Fitting a minibinder to a YitT family protein

A tyrosine sits in a glycine-rich loop at the end of one of the target's strands, marking one end of a site that runs across a beta sheet. The target was a YitT family protein from Bacillaceae, possibly a single domain of it, and the binder was a 92-residue minibinder. Every structure and binding effect here is a computed estimate, untested by experiment.

Target sequence: MIAGLDESKSVTIISDQPDLIAEKIIARLGRGVTHIYGKGGYTKEDKELLYVIVTRLEVAKLKSIIEEIDPNAFVAIEHVNDVMGGRFQKKSIH

Starting binder: PPEYDEGNPKQLMVEAKDSSDDPLFKRFTRKIGQKILDLMKKEAGPSSTISQKVKREGDTLTITNIFSDPNASPERIDEIKNKILDALASGQ

Computed backbone of the complex, before any changes:
Amino acid sequence: MIAGLDESKSVTIISDQPDLIAEKIIARLGRGVTHIYGKGGYTKEDKELLYVIVTRLEVAKLKSIIEEIDPNAFVAIEHVNDVMGGRFQKKSIH
Amino acid sequence: PPEYDEGNPKQLMVEAKDSSDDPLFKRFTRKIGQKILDLMKKEAGPSSTISQKVKREGDTLTITNIFSDPNASPERIDEIKNKILDALASGQ
Repeated sequence: MIAGLDESKSVTIISDQPDLIAEKIIARLGRGVTHIYGKGGYTKEDKELLYVIVTRLEVAKLKSIIEEIDPNAFVAIEHVNDVMGGRFQKKSIH
Repeated sequence: PPEYDEGNPKQLMVEAKDSSDDPLFKRFTRKIGQKILDLMKKEAGPSSTISQKVKREGDTLTITNIFSDPNASPERIDEIKNKILDALASGQ
């Protein structure tokens, strides 16, 4: 049983420079980025959330990208369980 | 389907958008869109209206959720917006 080697991490990013961060994530990690916007009430425009899924091994590079662009960004990282359940065996990856 | 009216402080719009060509991210973006819808339903009262528009243009998937309540104060709308964004930021 090889737990944790192919764990995915969900990462939520709030920054004043979301478009540049998303651009660099796509360019340097090759990961898609979901943009989330909220509007309403007294605030006509609100902060944009970026949401990305990376592997555990990519987290350090992702943090470096974000810190280089916006060291004040809010970053939240959570485990995403493997689709095969709570205990996992890594499949061959090429 | 109802459209978001920027001049109406009794409306809330939360939108998820993905322009990647990755089918995994399309499924993920749809899950985020559904989570937003579920969060809005938790806040709904008897006069609330919730709608969702799903739009696919090429590689861009946009999911727009709109909550309206003529009996809600703008402060309540702000509260709901912040609850939804906070829940998304915490991974809930």

The binder's first strand paired with the target's strand from His35 to Lys39. Its first helix lay over the target's Thr34, Tyr51 and Ile53, and its second reached the loop bearing that tyrosine, Tyr42. Each variant was built on the best design so far, called the parent sequence. All edited residues belong to the binder.

The first variant had glutamine in place of Glu15, which lay against the target's Tyr37 and bonded to it backbone to backbone. Predicted binding was stronger than for the parent sequence, and the edit was kept. Glutamine made the same contacts, so they don't explain the gain, though a neutral amide may sit more comfortably than a charge beside the ring.

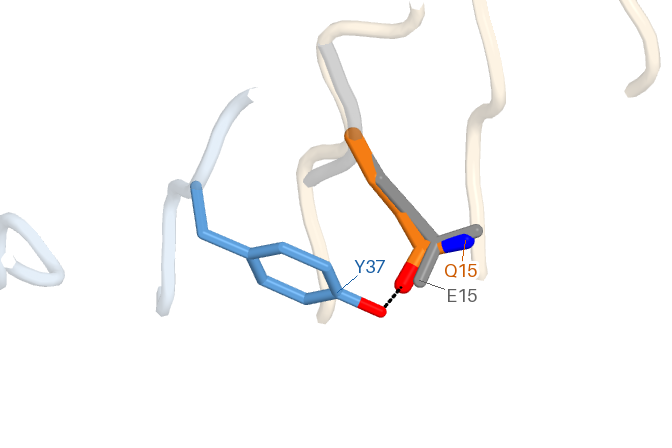
Glutamine in place of Glu15 beside Tyr37, with the old side chain gray, the new one orange and target residues blue. These views use one predicted model apiece and draw its polar contacts as dashes; only those that persist from model to model count as bonds in the text.

Next came leucine in place of Thr29, which hydrogen-bonded to the target's Thr34, and phenylalanine in place of Leu88, which touched its Ile36. Modeled binding fell. Leucine lost the hydrogen bond, and although phenylalanine still met Ile36, the binder's Phe25 lost several contacts. The added bulk may have shifted the first helix.

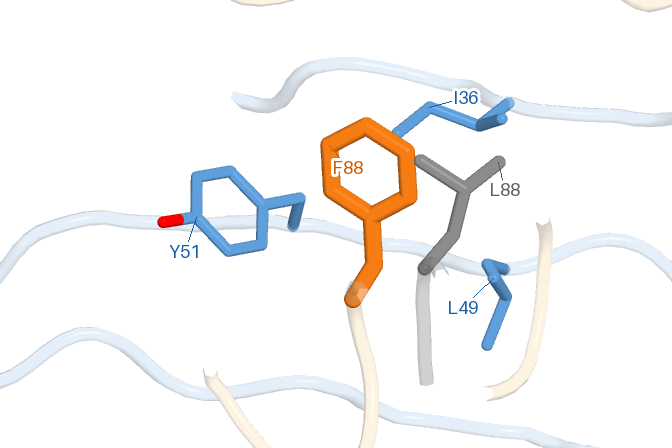
Phenylalanine in place of Leu88, with the target's Ile36, Leu49 and Tyr51.

Tyrosine in place of Leu85 changed a residue resting on the target's Leu49. The prediction was for unaltered binding. Tyrosine kept that contact and hydrogen-bonded to the target backbone at Gly38 and Lys47, but the binder's Lys81 slipped off the target's Lys39, perhaps offsetting any gain.

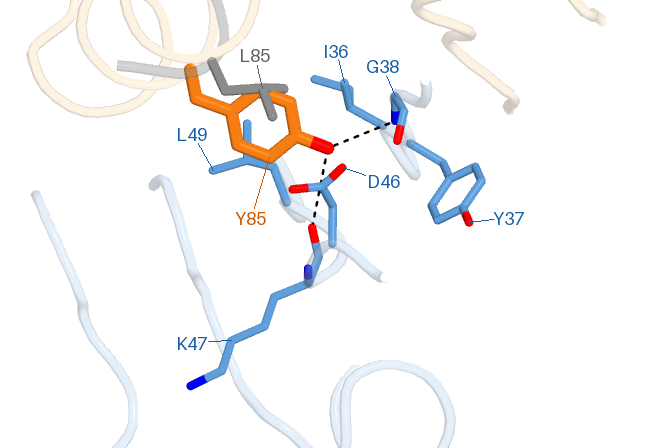
Tyrosine in place of Leu85, with target residues including Gly38, Lys47 and Leu49.

Aspartate in place of Gln11 altered a residue that only grazed the target from Lys39 to Gly41. The computed effect was inconsequential. Aspartate was just as distant, probably leaving its charge little to act on.

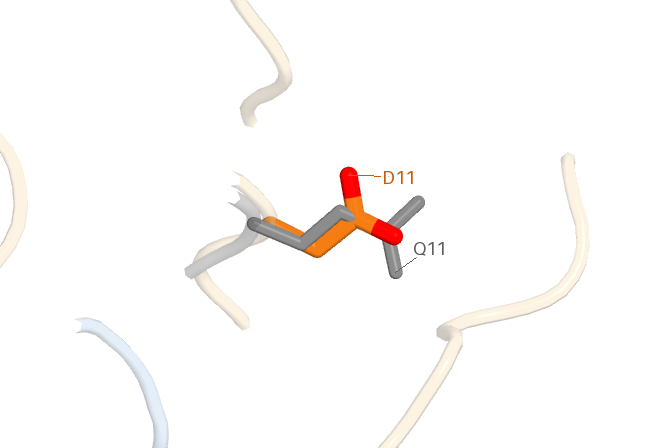
Aspartate in place of Gln11, with no target residue close enough to draw.

One variant combined histidine in place of Ser20, which skimmed the target's Gly32, with glutamate in place of Lys81, which touched its Lys39 and bonded to the backbone of Gly40 and Thr43. Binding was predicted to be weaker. Histidine reached the target's Ile26 and Gly32, and glutamate formed a salt bridge with its Lys47. Losing the original loop bonds may have cost more than these contacts returned.

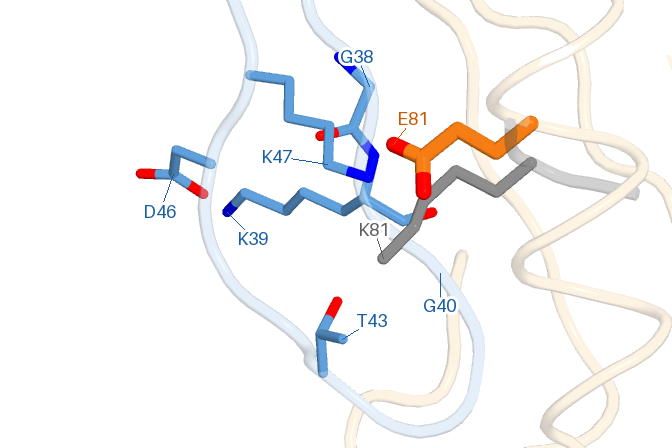
Glutamate in place of Lys81, with target residues including Lys39, Gly40, Thr43 and Lys47.

Glutamine in place of Asn82, which had no lasting target contact, came with aspartate in place of Leu85, the neighbor of the target's Leu49. Modeled binding dropped. Glutamine found no partner, while aspartate gave up a hydrophobic contact and sat near the target's Asp46, where like charges probably repelled.

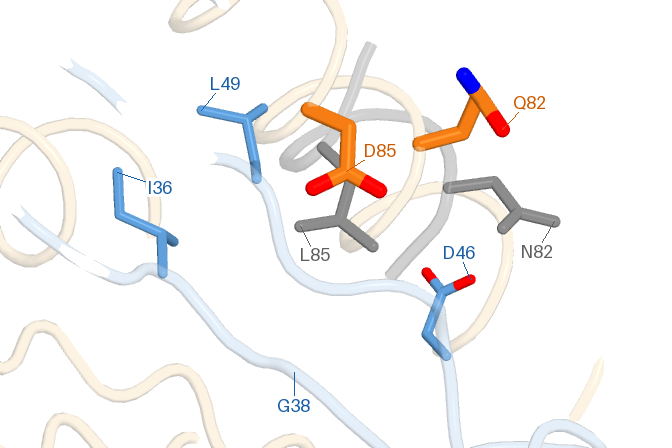
Aspartate in place of Leu85 and glutamine in place of Asn82, with target residues including Asp46 and Leu49.

Tryptophan in place of Gln15, beside the target's Tyr37, was paired with isoleucine in place of Asp18, which brushed its Val33. The model showed essentially unchanged binding. Tryptophan preserved the strand pairing and ring contact, and isoleucine settled against the target's Gly32 and Val33. The binder's Phe25 lost Val33, so contacts may simply have been traded.

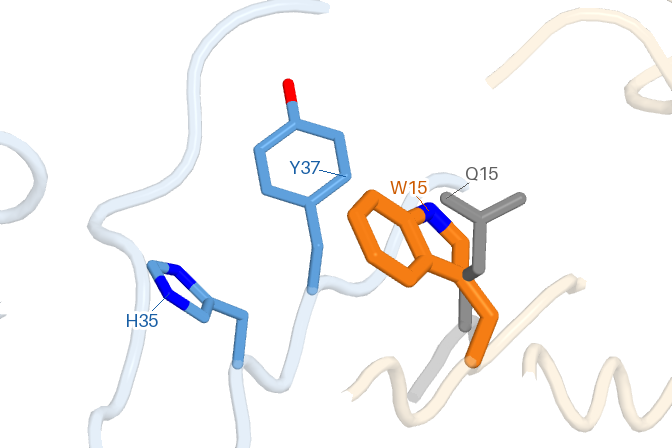
Tryptophan in place of Gln15, with the target's His35 and Tyr37.

Glutamine in place of Phe25 removed a ring covering the target's Gly32, Val33, Thr34 and Ile53. With it came methionine in place of Lys81, the residue bonded to the target's loop backbone. The computed verdict was beneficial, and both edits joined the parent sequence. Glutamine hydrogen-bonded to the target's Thr34 and the backbone of Tyr51 and Ile53, while methionine lay along Gly38 and Lys39. The amide may satisfy polar groups that the ring merely covered, and methionine removed a positive charge near target lysines. Neither edit was tested alone.

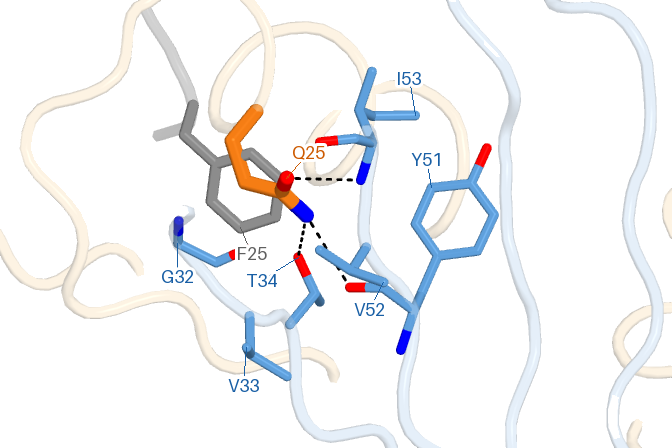
Glutamine in place of Phe25, with target residues including Thr34, Tyr51 and Ile53.

Leucine in place of Glu75 and glutamate in place of Asp78 changed residues that respectively touched the target's Tyr42 and bonded to its backbone. Predicted strength stayed level. Leucine still met the ring, and glutamate kept the backbone bond while also reaching the target's Thr43, suggesting a loop that accepts some variety.

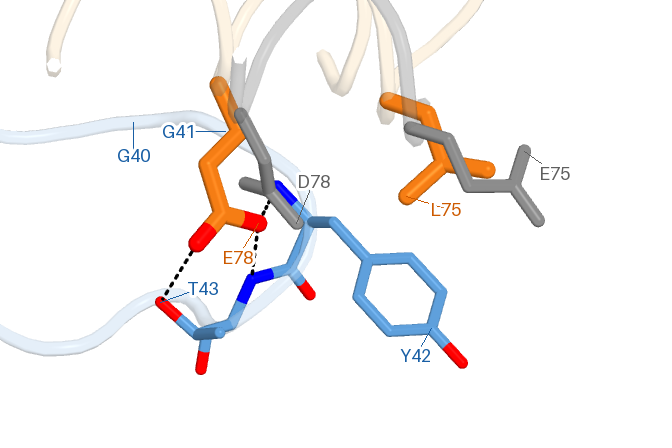
Glutamate in place of Asp78 and leucine in place of Glu75, with the target's Gly40 through Thr43.

Alanine in place of Met81, which lay along the target's Gly38 and Lys39, was combined with tyrosine in place of Leu85, which touched its Lys47 and Leu49. Expected binding was reduced. Alanine lost touch with the target, and tyrosine held only a bond to the Gly38 backbone. Since tyrosine alone had been neutral in an earlier parent sequence, the shortened side chain at 81 is the likelier cause.

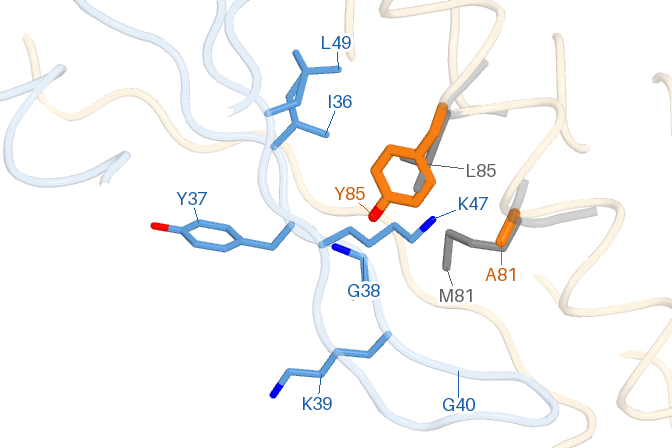
Tyrosine in place of Leu85 and alanine in place of Met81, with target residues including Gly38, Lys39 and Leu49.

Another variant had alanine in place of Thr29, a hydrogen-bond partner of the target's Thr34, and leucine in place of Ile77, next to its Gly41. The prediction showed no real change. Leucine kept its contact and alanine drew back, but the binder's Asp18 picked up a bond to Thr34, possibly compensating.

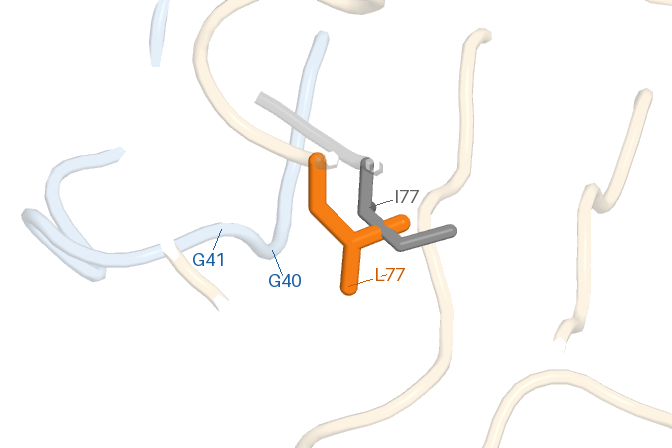
Leucine in place of Ile77, with the target's Gly40 and Gly41.

Phenylalanine in place of Pro9, which hardly reached the target's Gly41, came with methionine in place of Phe28, which touched its Tyr51, Ile53 and Val80. The pair was computed to be beneficial, and both were carried forward. The new ring lay against the target's Tyr42 and Lys44, and methionine retained Tyr51 and Ile53. Extra coverage of the loop is a plausible reason, though a flexible methionine may also fit the sheet better.

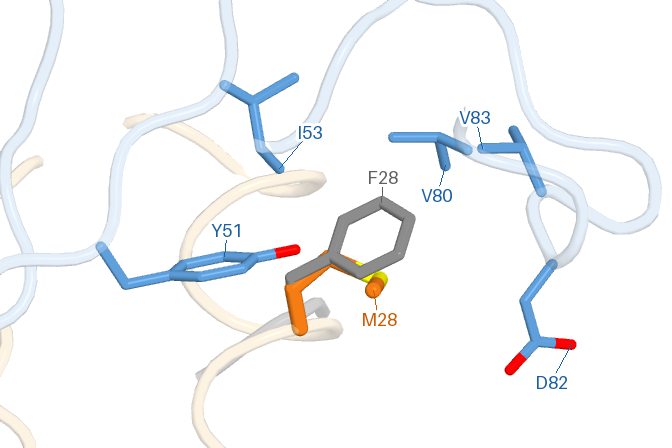
Methionine in place of Phe28, with target residues including Tyr51, Ile53 and Val80.

Glutamate in place of Gln15, beside the target's Tyr37, accompanied isoleucine in place of Gln25, which bonded to its Thr34 and Tyr51 backbone. Predicted binding was weaker than for the parent sequence. Glutamate kept the strand pairing but left the ring, and isoleucine touched the target's Gly32 and Ile53 without hydrogen bonding. Both may have hurt, since glutamate had already fared worse than glutamine at 15.

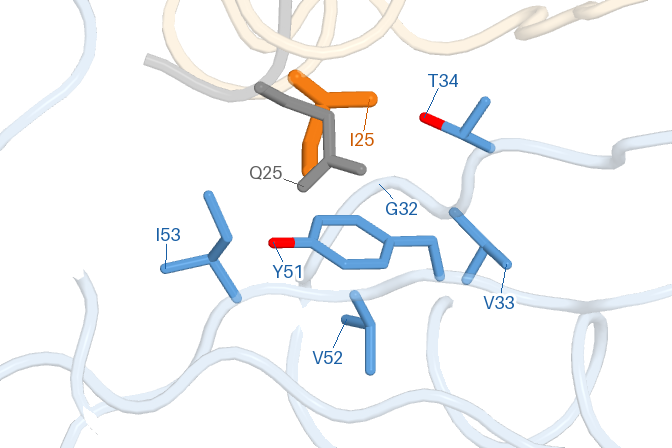
Isoleucine in place of Gln25, with target residues including Gly32, Thr34, Tyr51 and Ile53.

Asparagine in place of Gln15 shortened the side chain lying against the target's Tyr37. Modeled binding declined. Asparagine kept the contacts and even added a hydrogen bond to Tyr37, while the binder's Tyr4 lost the target's Gly40. The local contacts offer no clear explanation, but asparagine generally suits strands less well than glutamine.

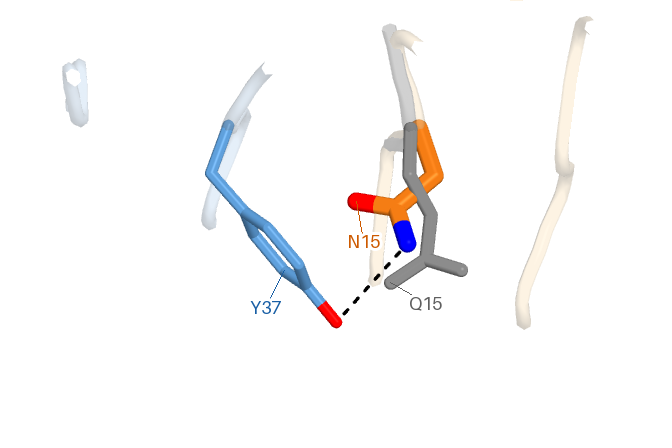
Asparagine in place of Gln15, with the target's Tyr37.

Glycine in place of Asp18, which touched the target's Thr34, was tried with histidine in place of Met28, on its Tyr51 and Ile53. The model pointed to impaired binding. Glycine made only faint contact, while histidine kept both neighbors and hydrogen-bonded to Tyr51. A looser strand or a polar ring on a hydrophobic patch could be responsible.

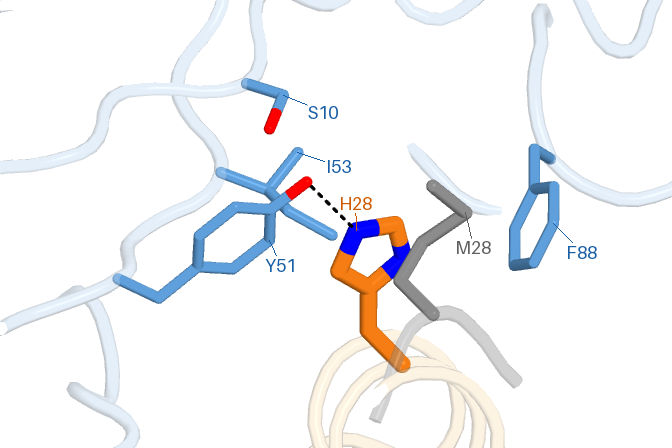
Histidine in place of Met28, with target residues including Tyr51 and Ile53.

Alanine in place of Val14, which lightly brushed the target from Ile36 to Gly38, came with asparagine in place of Asp18, next to its Thr34. The computed effect was strongly detrimental. The binder adopted a different pose, with neither new residue in steady contact. Valine favors strands and may have supported the pairing edge, but the edits cannot be separated.

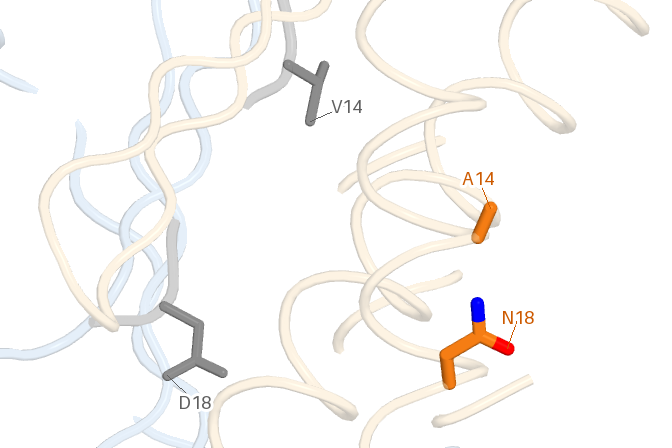
Alanine in place of Val14 and asparagine in place of Asp18, with the old binder laid onto the new pose and no target residue close enough to draw.

Arginine in place of Lys31, which had no stable target contact, was paired with tyrosine in place of Asp78, which bonded to the target's Tyr42 and Thr43. Predicted strength was about level. Arginine remained unengaged, and tyrosine exchanged the loop bonds for contact with the target's Lys47. A new bond from the binder's Glu75 to Tyr42 may have softened the loss.

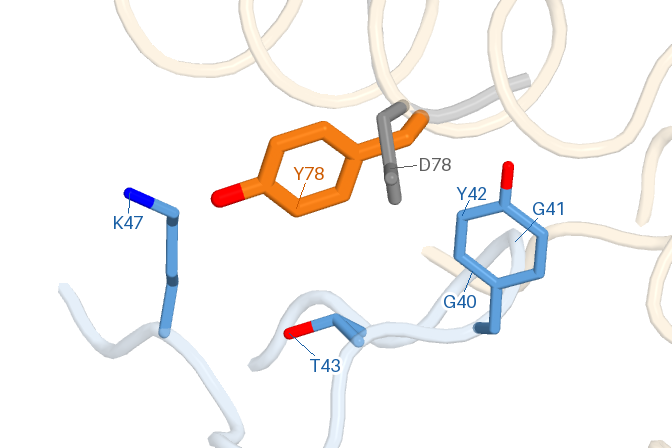
Tyrosine in place of Asp78, with target residues including Tyr42, Thr43 and Lys47.

The best design overall carried Phe9, Gln15, Gln25, Met28 and Met81. It was predicted to bind far better than the start, with a confidently modeled interface.

Final binder: PPEYDEGNFKQLMVQAKDSSDDPLQKRMTRKIGQKILDLMKKEAGPSSTISQKVKREGDTLTITNIFSDPNASPERIDEIMNKILDALASGQ

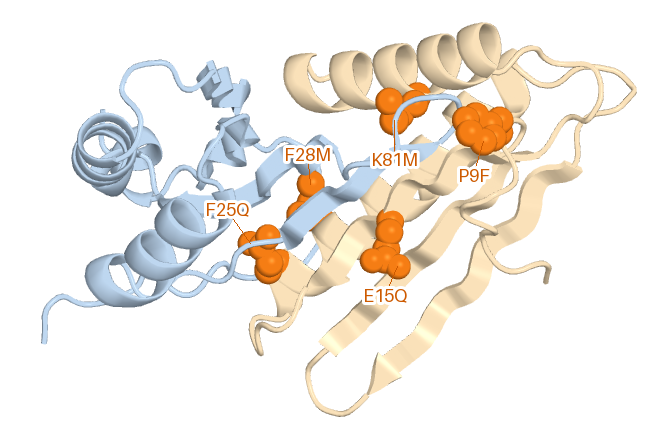
The whole final complex, with the target pale blue, the binder pale orange and side chains that differ from the start as orange spheres.

The predictions favor a binder whose strand pairs with the target from His35 to Gly41 through positions 11, 13, 15 and 17, with glutamine at 15 beside the target's Tyr37. On the first helix, they favor a hydrogen-bonding glutamine at 25 near the target's Thr34 and Tyr51 backbone, and hydrophobic side chains at 24, 28 and 32 over its Ile36, Tyr51 and Ile53. Around the target's loop, they favor an aromatic ring at binder position 9 against Tyr42 and a long, uncharged side chain at 81, with leucines at 85 and 88 covering the target's Leu49.

Variants at binder positions 11, 31, 75, 77 and 78 made little predicted difference. The predictions argue against glutamate or asparagine at 15 and, less certainly because the edits came in pairs, against aspartate at 85, alanine or glutamate at 81, isoleucine at 25, histidine at 28, added bulk at 29 and 88, and above all alanine at 14 with asparagine at 18.